# Fitting a nanobody to an acyl carrier protein

The target, a polyketide-8 synthase acyl carrier protein from Pseudonocardiaceae, presents a small helical surface where oily side chains lie among acidic ones. A binder must cover the former without stranding the latter, because a charge taken out of water is costly unless it finds a partner. All structures and binding effects described here come from computation, not experiment.

Target sequence, possibly one domain of the protein: MNALVAERSDEIKQLVCRVLEVDAEQVSETDLFIDDLEADSMKMIELLAHLEIEFDVEIDEDELARLVNLRGVYEVLSAALDA

Starting nanobody: QVQLQESGGGLVQAGGSLRLSCAASGTISSIRVSGWYRQAPGKEREFVAAIDIERITLYADSVKGRFTISRDNAKNTVYLQMNSLKPEDTAVYYCAVIVIYGPYFDSEDYWGQGTQVTVSS

Structure prediction before any mutation:
């Protein structure tokens, strides 16, 4: 995990959950945003936009498929920041 | 703040087409995501389609292959081309946009007032 992502991991969790309108206290790293947490599909595109702006990165469309749970968010961000 | 003006709804026979438009005005430079939802009487509002600044599109399964979302950034207008319409597509269609103000996941959603689409059999 990239050091910046690890340092801000709790903050990232809280912000992701706010965007997706889910309760952070009931979210594991592996709960699926859409299937398990009933997140809105438009909110997934919103989340991508927030992550790119917050971390000043461009996330490859091929990586979008990994933005399905919180672990995926950490992994995709780490890969984008390490590149 | 952002103002949304929807147009293009109406009555159409099954198999027909309509093109919905949603023109945005105001402080529009930060609009990052635009999309359409719909709500039929007695049903919950459901997602139809969304577009990120001309890069990614998503569609509900029920409309894939029939509906196309697009965006004209010069006019700050998002479109929904609806082909092969079915009576089941009858609903009020709502435009929505998401403005992202900057870091810290600071954003705001704006919604249109809706436009009626009625598909007769």
């Amino acid at each position: 995990m990239n050091a910046l992502v690890a340092e801000r991991s709790d903050e990232i969790k809280q912000l992701v959950c706010r965007v997706l309108e889910v309760d952070a206290e009931q979210v594991s790293e592996t709960d699926l945003f859409i299937d398990d947490l009933e997140a809105d599909s438009m909110k997934m595109i919103e989340l991508l936009a927030h992550l790119e702006i917050e971390f000043d990165v461009e996330i490859d469309e091929d990586e979008l498929a990994r933005l399905v749970n919180l672990r995926g968010v950490y992994e995709v961000l780490s890969a984008a920041l390490d590149a | 703040q952002v103002q949304l003006q929807e147009s293009g709804g109406g009555l159409v026979q099954a198999g027909g087409s309509l093109r919905l438009s949603c023109a945005a005005s105001g402080t529009i430079s930060s609009i990052r995501v635009s999309g359409w939802y719909r709500q039929a009487p007695g049903k919950e509002r459901e997602f139809v389609a969304a577009i990120d600044i001309e890069r990614i599109t998503l569609y509900a399964d029920s409309v894939k292959g029939r509906f196309t979302i697009s965006r004209d950034n010069a006019k700050n207008t998002v479109y929904l081309q609806m082909n092969s319409l079915k009576p089941e597509d009858t609903a009020v269609y709502y435009c929505a946009v998401i403005v992202i103000y900057g870091p810290y996941f600071d954003s705001e959603d704006y919604w249109g007032q809706g436009t009626q689409v009625t598909v007769s059999s």

Numbering runs sequentially along each chain and follows no antibody scheme. Every change is in the nanobody, and each candidate is compared with the parent, the best design so far.

## Candidate 1: V33R

V33, in CDR1, rests against target M42 and I45. Arginine here is computed to be strongly unfavorable, and no reliable complex emerges. A long, charged side chain probably suits this nonpolar patch poorly, however acidic the wider surface.

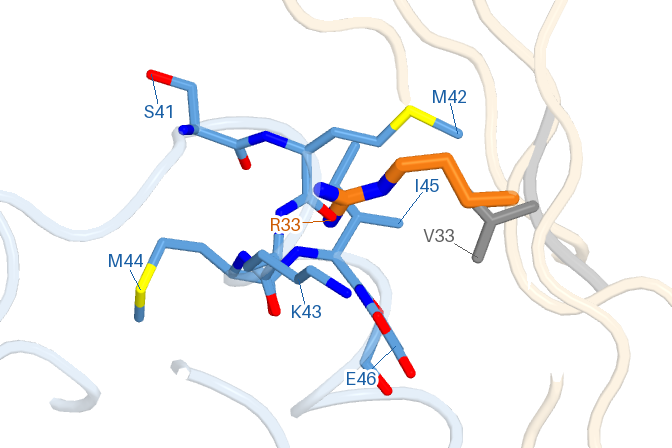
V33R overlaid on the parent's pose near target M42 and I45, with the old side chain gray, the new one orange and target residues blue. Dashes in these pictures mark polar contacts in a single prediction; the text counts only contacts that most of the models share.

## Candidate 2: F105L/S107L/D109E

In CDR3, F105 lies against target L15, H50 and E54, and its backbone hydrogen-bonds to R18. S107 hydrogen-bonds to target E46, while D109 sits near that acid and forms a salt bridge with target K43. Predicted affinity is much lower, and the binding mode becomes uncertain. Losing the ring or the hydroxyl could matter, but the effects cannot be separated.

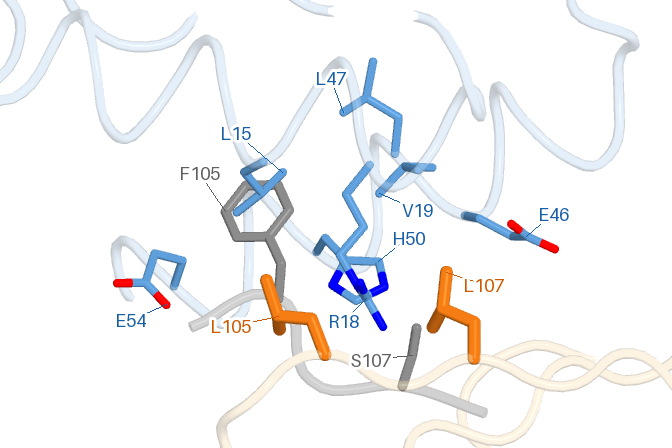
F105L and S107L beside target L15, R18, E46, H50 and E54.

## Candidate 3: Y104I

Y104, in CDR3, hydrogen-bonds through its backbone to target R18 and E54. Isoleucine leaves predicted affinity about the same, and the parent stays. I104 has no persistent target contact, suggesting that those bonds are dispensable in this design.

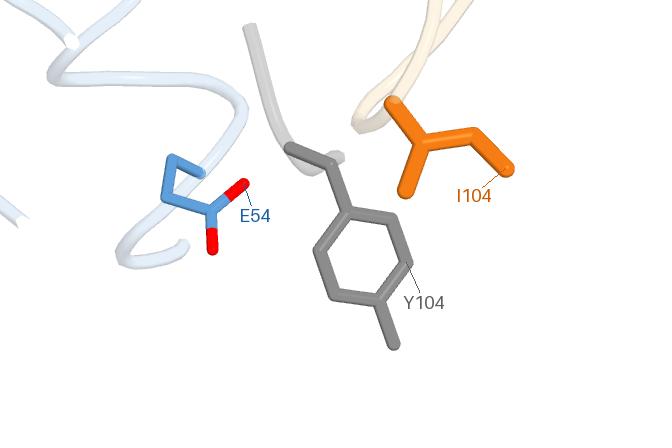
Y104I near target E54.

## Candidate 4: D52N

D52, in CDR2, touches target I45 and lies close to the like charge of target E52. The neutral amide is expected to reduce affinity. No dependable pose is available to explain why, but removing the charge alone does not appear to help.

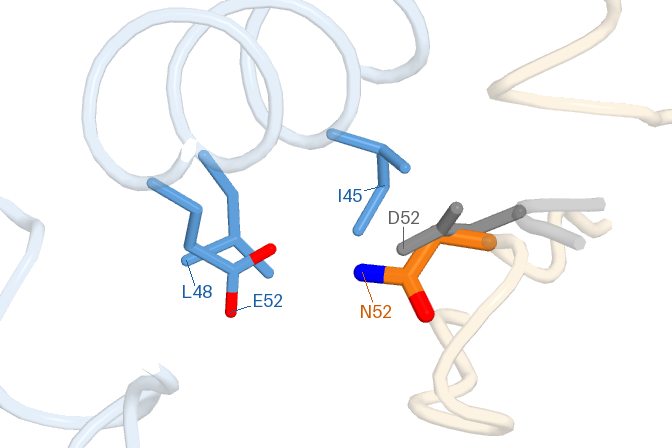
D52N with target I45, L48 and E52.

## Candidate 5: L58G

L58, at the end of CDR2, leans on target S41 and I45. Glycine is predicted to improve binding greatly, and this candidate becomes the parent.

G58 only grazes those residues, but the interface shifts elsewhere. Framework F47 reaches target D40, while F105 gains packing on target E11 and a backbone hydrogen bond to target E54. The S107 bond to target E46 and the D109 salt bridge disappear. Leucine may have been propping the surfaces apart: a contact is not necessarily a benefit.

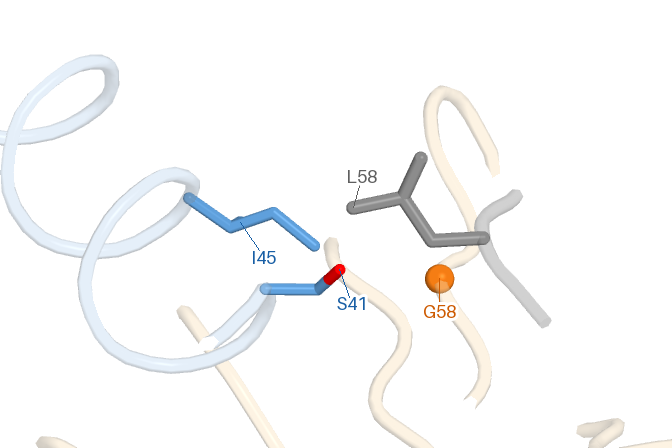
L58G opposite target S41 and I45.

## Candidate 6: D52T/I98V/D106Q

D52 touches target I45. In CDR3, I98 covers target M42 and E46, and D106 brushes target H50. Together the changes are computed to be very unfavorable. With no trustworthy pose, the cause remains open, though this is another loss involving a small neutral residue at position 52.

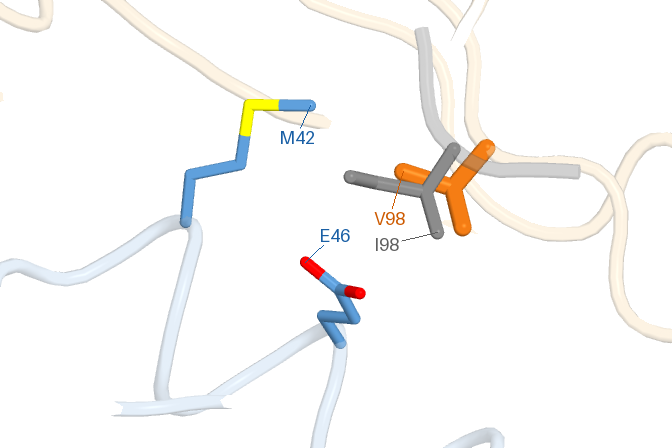
I98V, one of the three changes, near target M42 and E46.

## Candidate 7: E108Y/D109S

In CDR3, E108 has no lasting target contact, and D109 sits near the like charge of target E46. Replacing both is expected to reduce affinity sharply, and the nanobody cannot be placed with confidence. The contacts offer no explanation; these acids might support the loop's own shape.

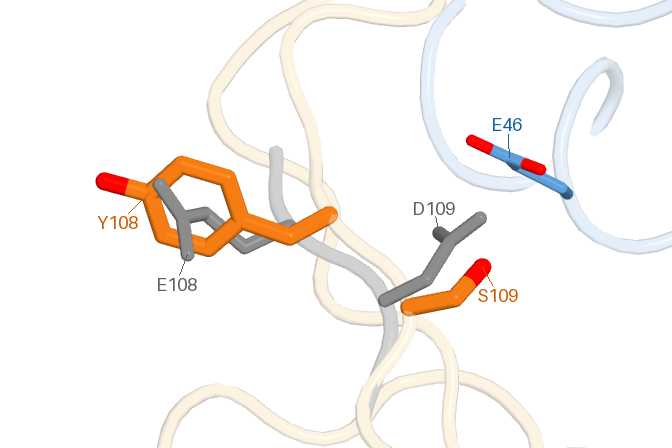
E108Y/D109S superimposed on the parent's pose near target E46.

## Candidate 8: E54R/I98V

The nanobody's E54, in CDR2, makes no stable contact, while I98 lies on target M42 and E46. Predicted affinity is higher, and both changes are carried forward.

R54 forms salt bridges with target E52 and E58, packs against the latter, and hydrogen-bonds to the backbone of target I59. V98 keeps only the contact with target E46. Turning an acid into a base beside an acidic cluster is the likelier source of the gain, although neither change is tested alone.

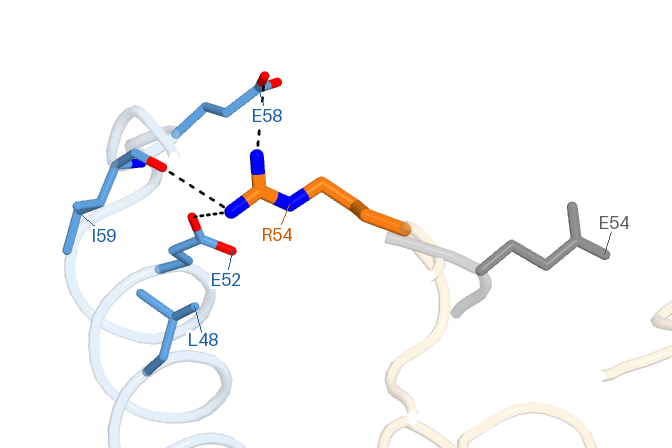
E54R among target L48, E52, E58 and I59.

## Candidate 9: D52Y/P103K/Y104R

D52 touches target I45. In CDR3, P103 skims target E54, to which the Y104 backbone is hydrogen-bonded. The combination is computed to be roughly neutral, so the parent stands.

Y52 spreads over target I45, L48, A49 and E52, hydrogen-bonding to the last. K103 meets target E54 and forms a salt bridge with target D56, and R104 keeps the backbone bond. Gains may be offset by hidden costs, such as losing proline's rigidity.

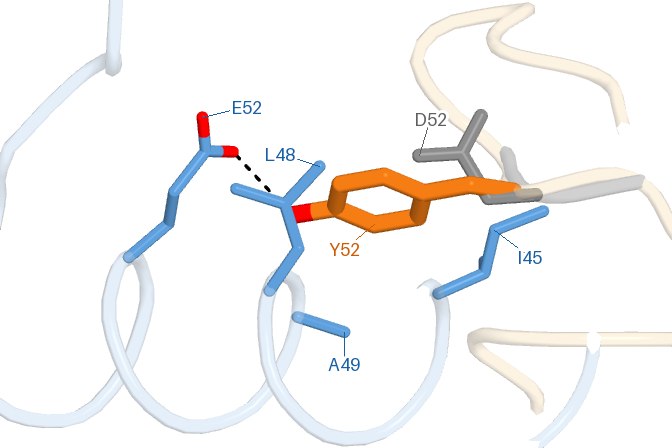
D52Y, one of the three changes, against target I45, L48, A49 and E52.

## Candidate 10: Y104F

Y104 donates or accepts its hydrogen bond with target E54 through the backbone. Removing its side-chain hydroxyl is predicted to impair binding. F104 retains that bond, but neighboring F105 loses its packing on target H50 and F55 and its own backbone bond to target E54. The loop seems to shift, for reasons the contacts leave unclear, since isoleucine also lacks the hydroxyl and was tolerated in an earlier parent.

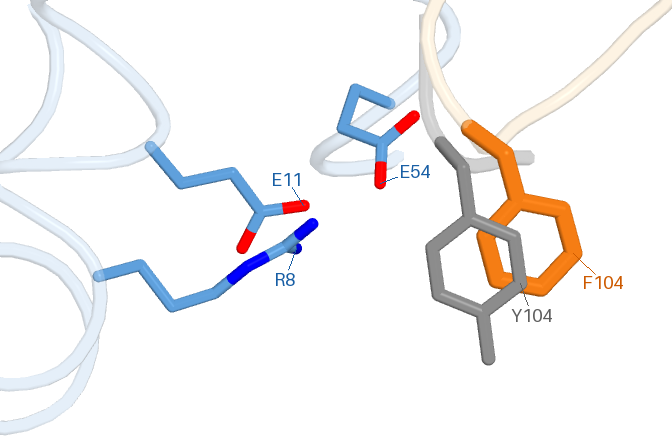
Y104F with target R8, E11 and E54.

## Candidate 11: A50G/I56T

These CDR2 residues make nonpolar contacts, A50 with target M42 and I56 with target L64. The pair of changes is computed to be highly unfavorable. G50 merely brushes target I45, and T56 only grazes target I45 and L64. Both changes remove hydrophobic surface, which probably leaves the patch poorly covered.

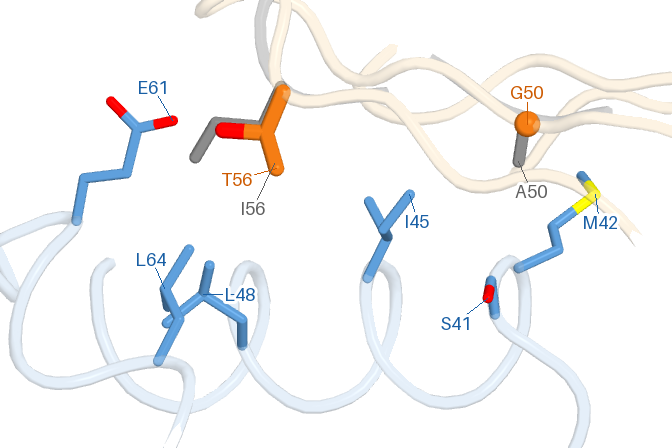
A50G/I56T near target M42, I45 and L64.

## Candidate 12: I56V/I100P

I56 contacts target L64, and I100, in CDR3, lies across target A49, H50 and I53. Predicted affinity is far lower, with no convincing bound arrangement. Valine shortens the reach, while proline restricts the backbone and removes its amide hydrogen; either could be responsible.

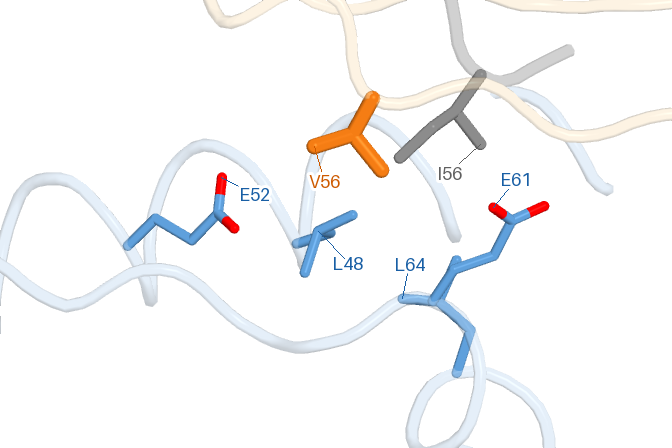
I56V, one of the two changes, with target L48, E52, E61 and L64.

## Candidate 13: I28T/D52Y/R55G

Neither I28 in CDR1 nor R55 in CDR2 has a regular target contact, while D52 touches target I45. This set is expected to enhance affinity and becomes the parent.

T28 and G55 remain out of contact. Y52 again covers target I45, L48, A49 and E52, hydrogen-bonding to the glutamate. Tyrosine suits such a boundary, offering a ring to the nonpolar side chains and a hydroxyl to the acid. Still, it brought no net gain in candidate 9, and its companions here may contribute indirectly.

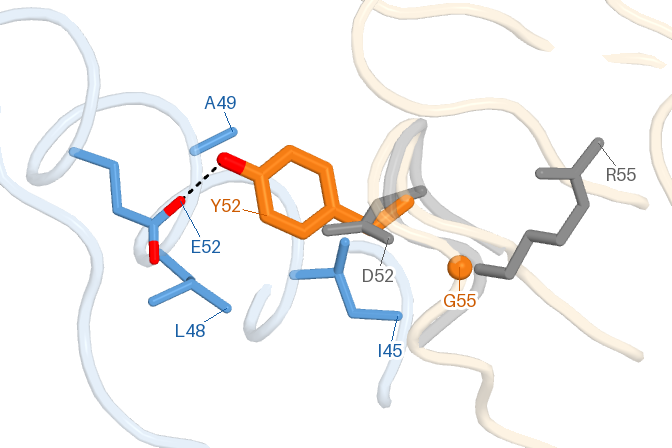
D52Y and R55G near target I45, L48, A49 and E52.

## Candidate 14: A50M/Y59R/I100L

A50 contacts target M42, Y59 in CDR2 lightly touches target S41, and I100 covers target A49, H50 and I53. The changes are predicted to impair binding severely. M50 spreads across target S41, M42 and I45, R59 loses contact, and L100 keeps isoleucine's partners. Methionine may crowd the area that L58G opened, though the other changes could share the cost.

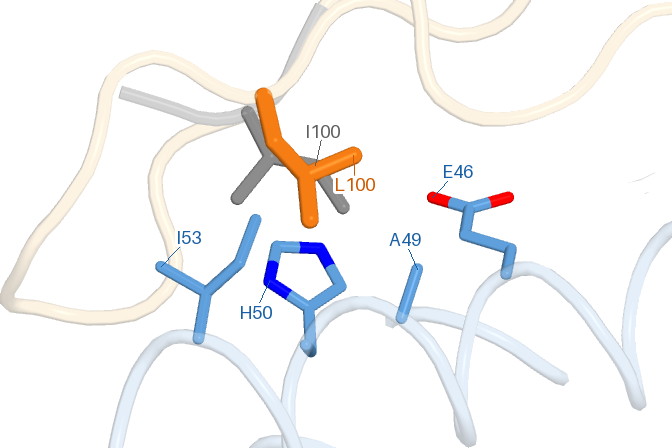
I100L, one of the three changes, beside target E46, A49, H50 and I53.

## Candidate 15: S107G

In this parent, S107 hydrogen-bonds to target R18 and H50. Predicted affinity is essentially unchanged with glycine, and serine stays. G107 makes only glancing contact with target H50, so the lost bonds may be worth little more than the bonds to water they replace.

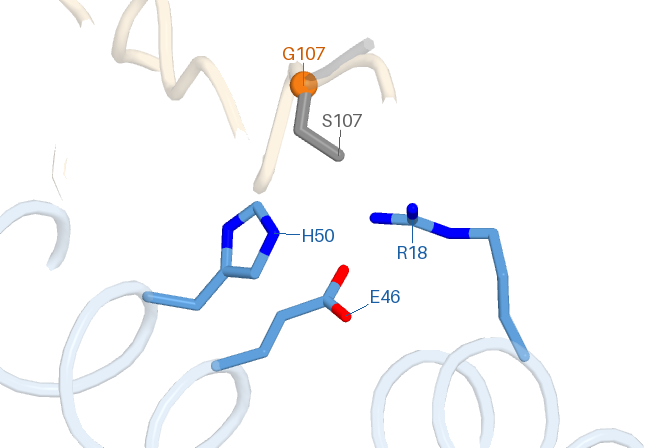
S107G near target R18, E46 and H50.

## Candidate 16: V33F/S34T/F105K

V33 sits on target M42 and I45, and S34, also in CDR1, brushes target M42. F105 nestles among target E11, L15, H50, E54 and F55, with backbone bonds to R18 and E54. The trio is expected to reduce affinity greatly, and no credible pose results. Crowding at position 33 and loss of aromatic packing at 105 are both plausible causes.

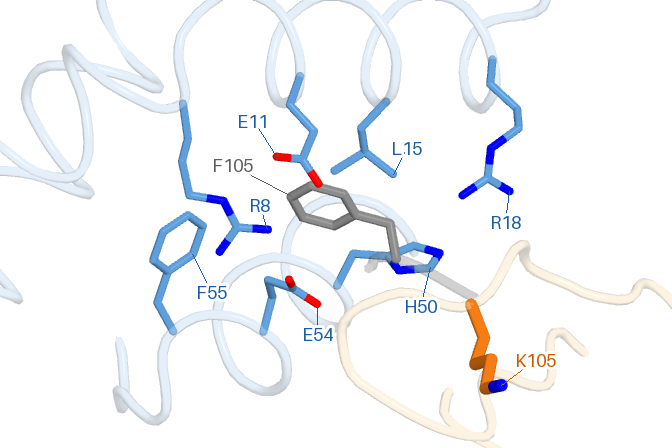
F105K, one of the three changes, laid onto the parent's pose among target E11, L15, R18, H50, E54 and F55.

## Candidate 17: P103K/Y104K

P103 skims target E54, and the Y104 backbone hydrogen-bonds to it. Two lysines are computed to make little difference and are not kept. K103 again packs against target E54 and pairs with target D56, while K104 preserves the backbone bond. That salt bridge may be too exposed to add much.

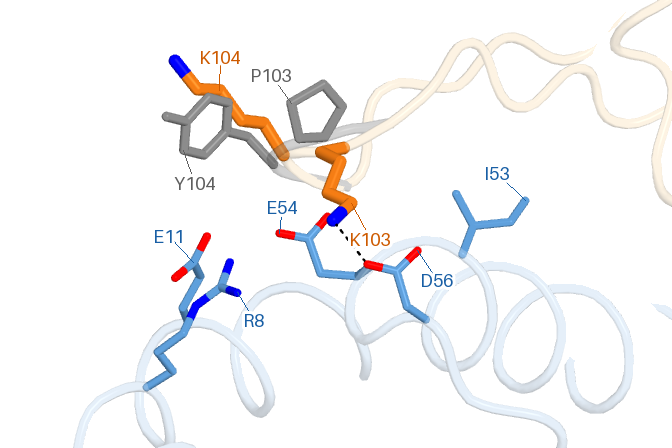
P103K/Y104K near target I53, E54 and D56.

## Candidate 18: G58T/G102N/Y104H

G58 grazes target S41 and I45, G102 in CDR3 grazes target I53, and the Y104 backbone bonds to target E54. Predicted affinity is substantially lower.

T58 presses on target S41 and I45, as leucine did. N102 still only brushes target I53, and H104 loses contact. S107 gains a hydrogen bond to target E46, but F105 loses its packing on target H50 and F55 and its backbone bond to E54. Renewed bulk at 58 and a displaced CDR3 may both contribute.

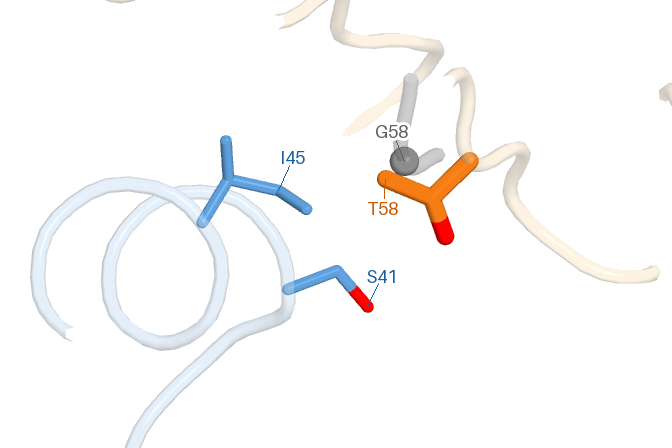
G58T, one of the three changes, opposite target S41 and I45.

## The best design

Candidate 13 is the best overall, carrying I28T/D52Y/E54R/R55G/L58G/I98V. Its predicted affinity is much higher than the starting nanobody's, and its interface is modelled with confidence.

Final sequence: QVQLQESGGGLVQAGGSLRLSCAASGTTSSIRVSGWYRQAPGKEREFVAAIYIRGITGYADSVKGRFTISRDNAKNTVYLQMNSLKPEDTAVYYCAVVVIYGPYFDSEDYWGQGTQVTVSS

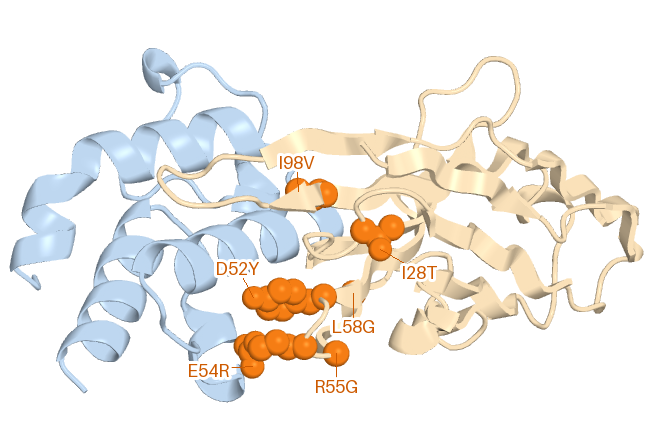
The whole final complex, with the target pale blue, the nanobody pale orange and side chains that differ from the start as orange spheres.

## What this target wants

The predictions favor close-fitting nonpolar cover for target M42 and I45, supplied by the nanobody's V33 and A50. Framework Y37 and F47 also cover target M42 and D40, with Y37 hydrogen-bonding to the acid. Glycine at binder position 58 is the clearest single gain, apparently because it leaves room beside target S41 and I45.

Along the acidic edge, the favored design places tyrosine at binder position 52 and arginine at 54, the latter reaching target E52 and E58. It retains isoleucine at 56 for target L64, isoleucine at 100 for target A49, H50 and I53, and phenylalanine at 105 for target L15, H50 and F55. Evidence for all these choices comes from combined changes.

The predictions argue against arginine at binder position 33, asparagine at 52, bulk at 58 and phenylalanine at 104, and they give reason for caution with any change that loosens F105. Added positive charge at 103 and 104 brings no clear computed benefit, so a basic residue seems most useful where it can engage several partners at once.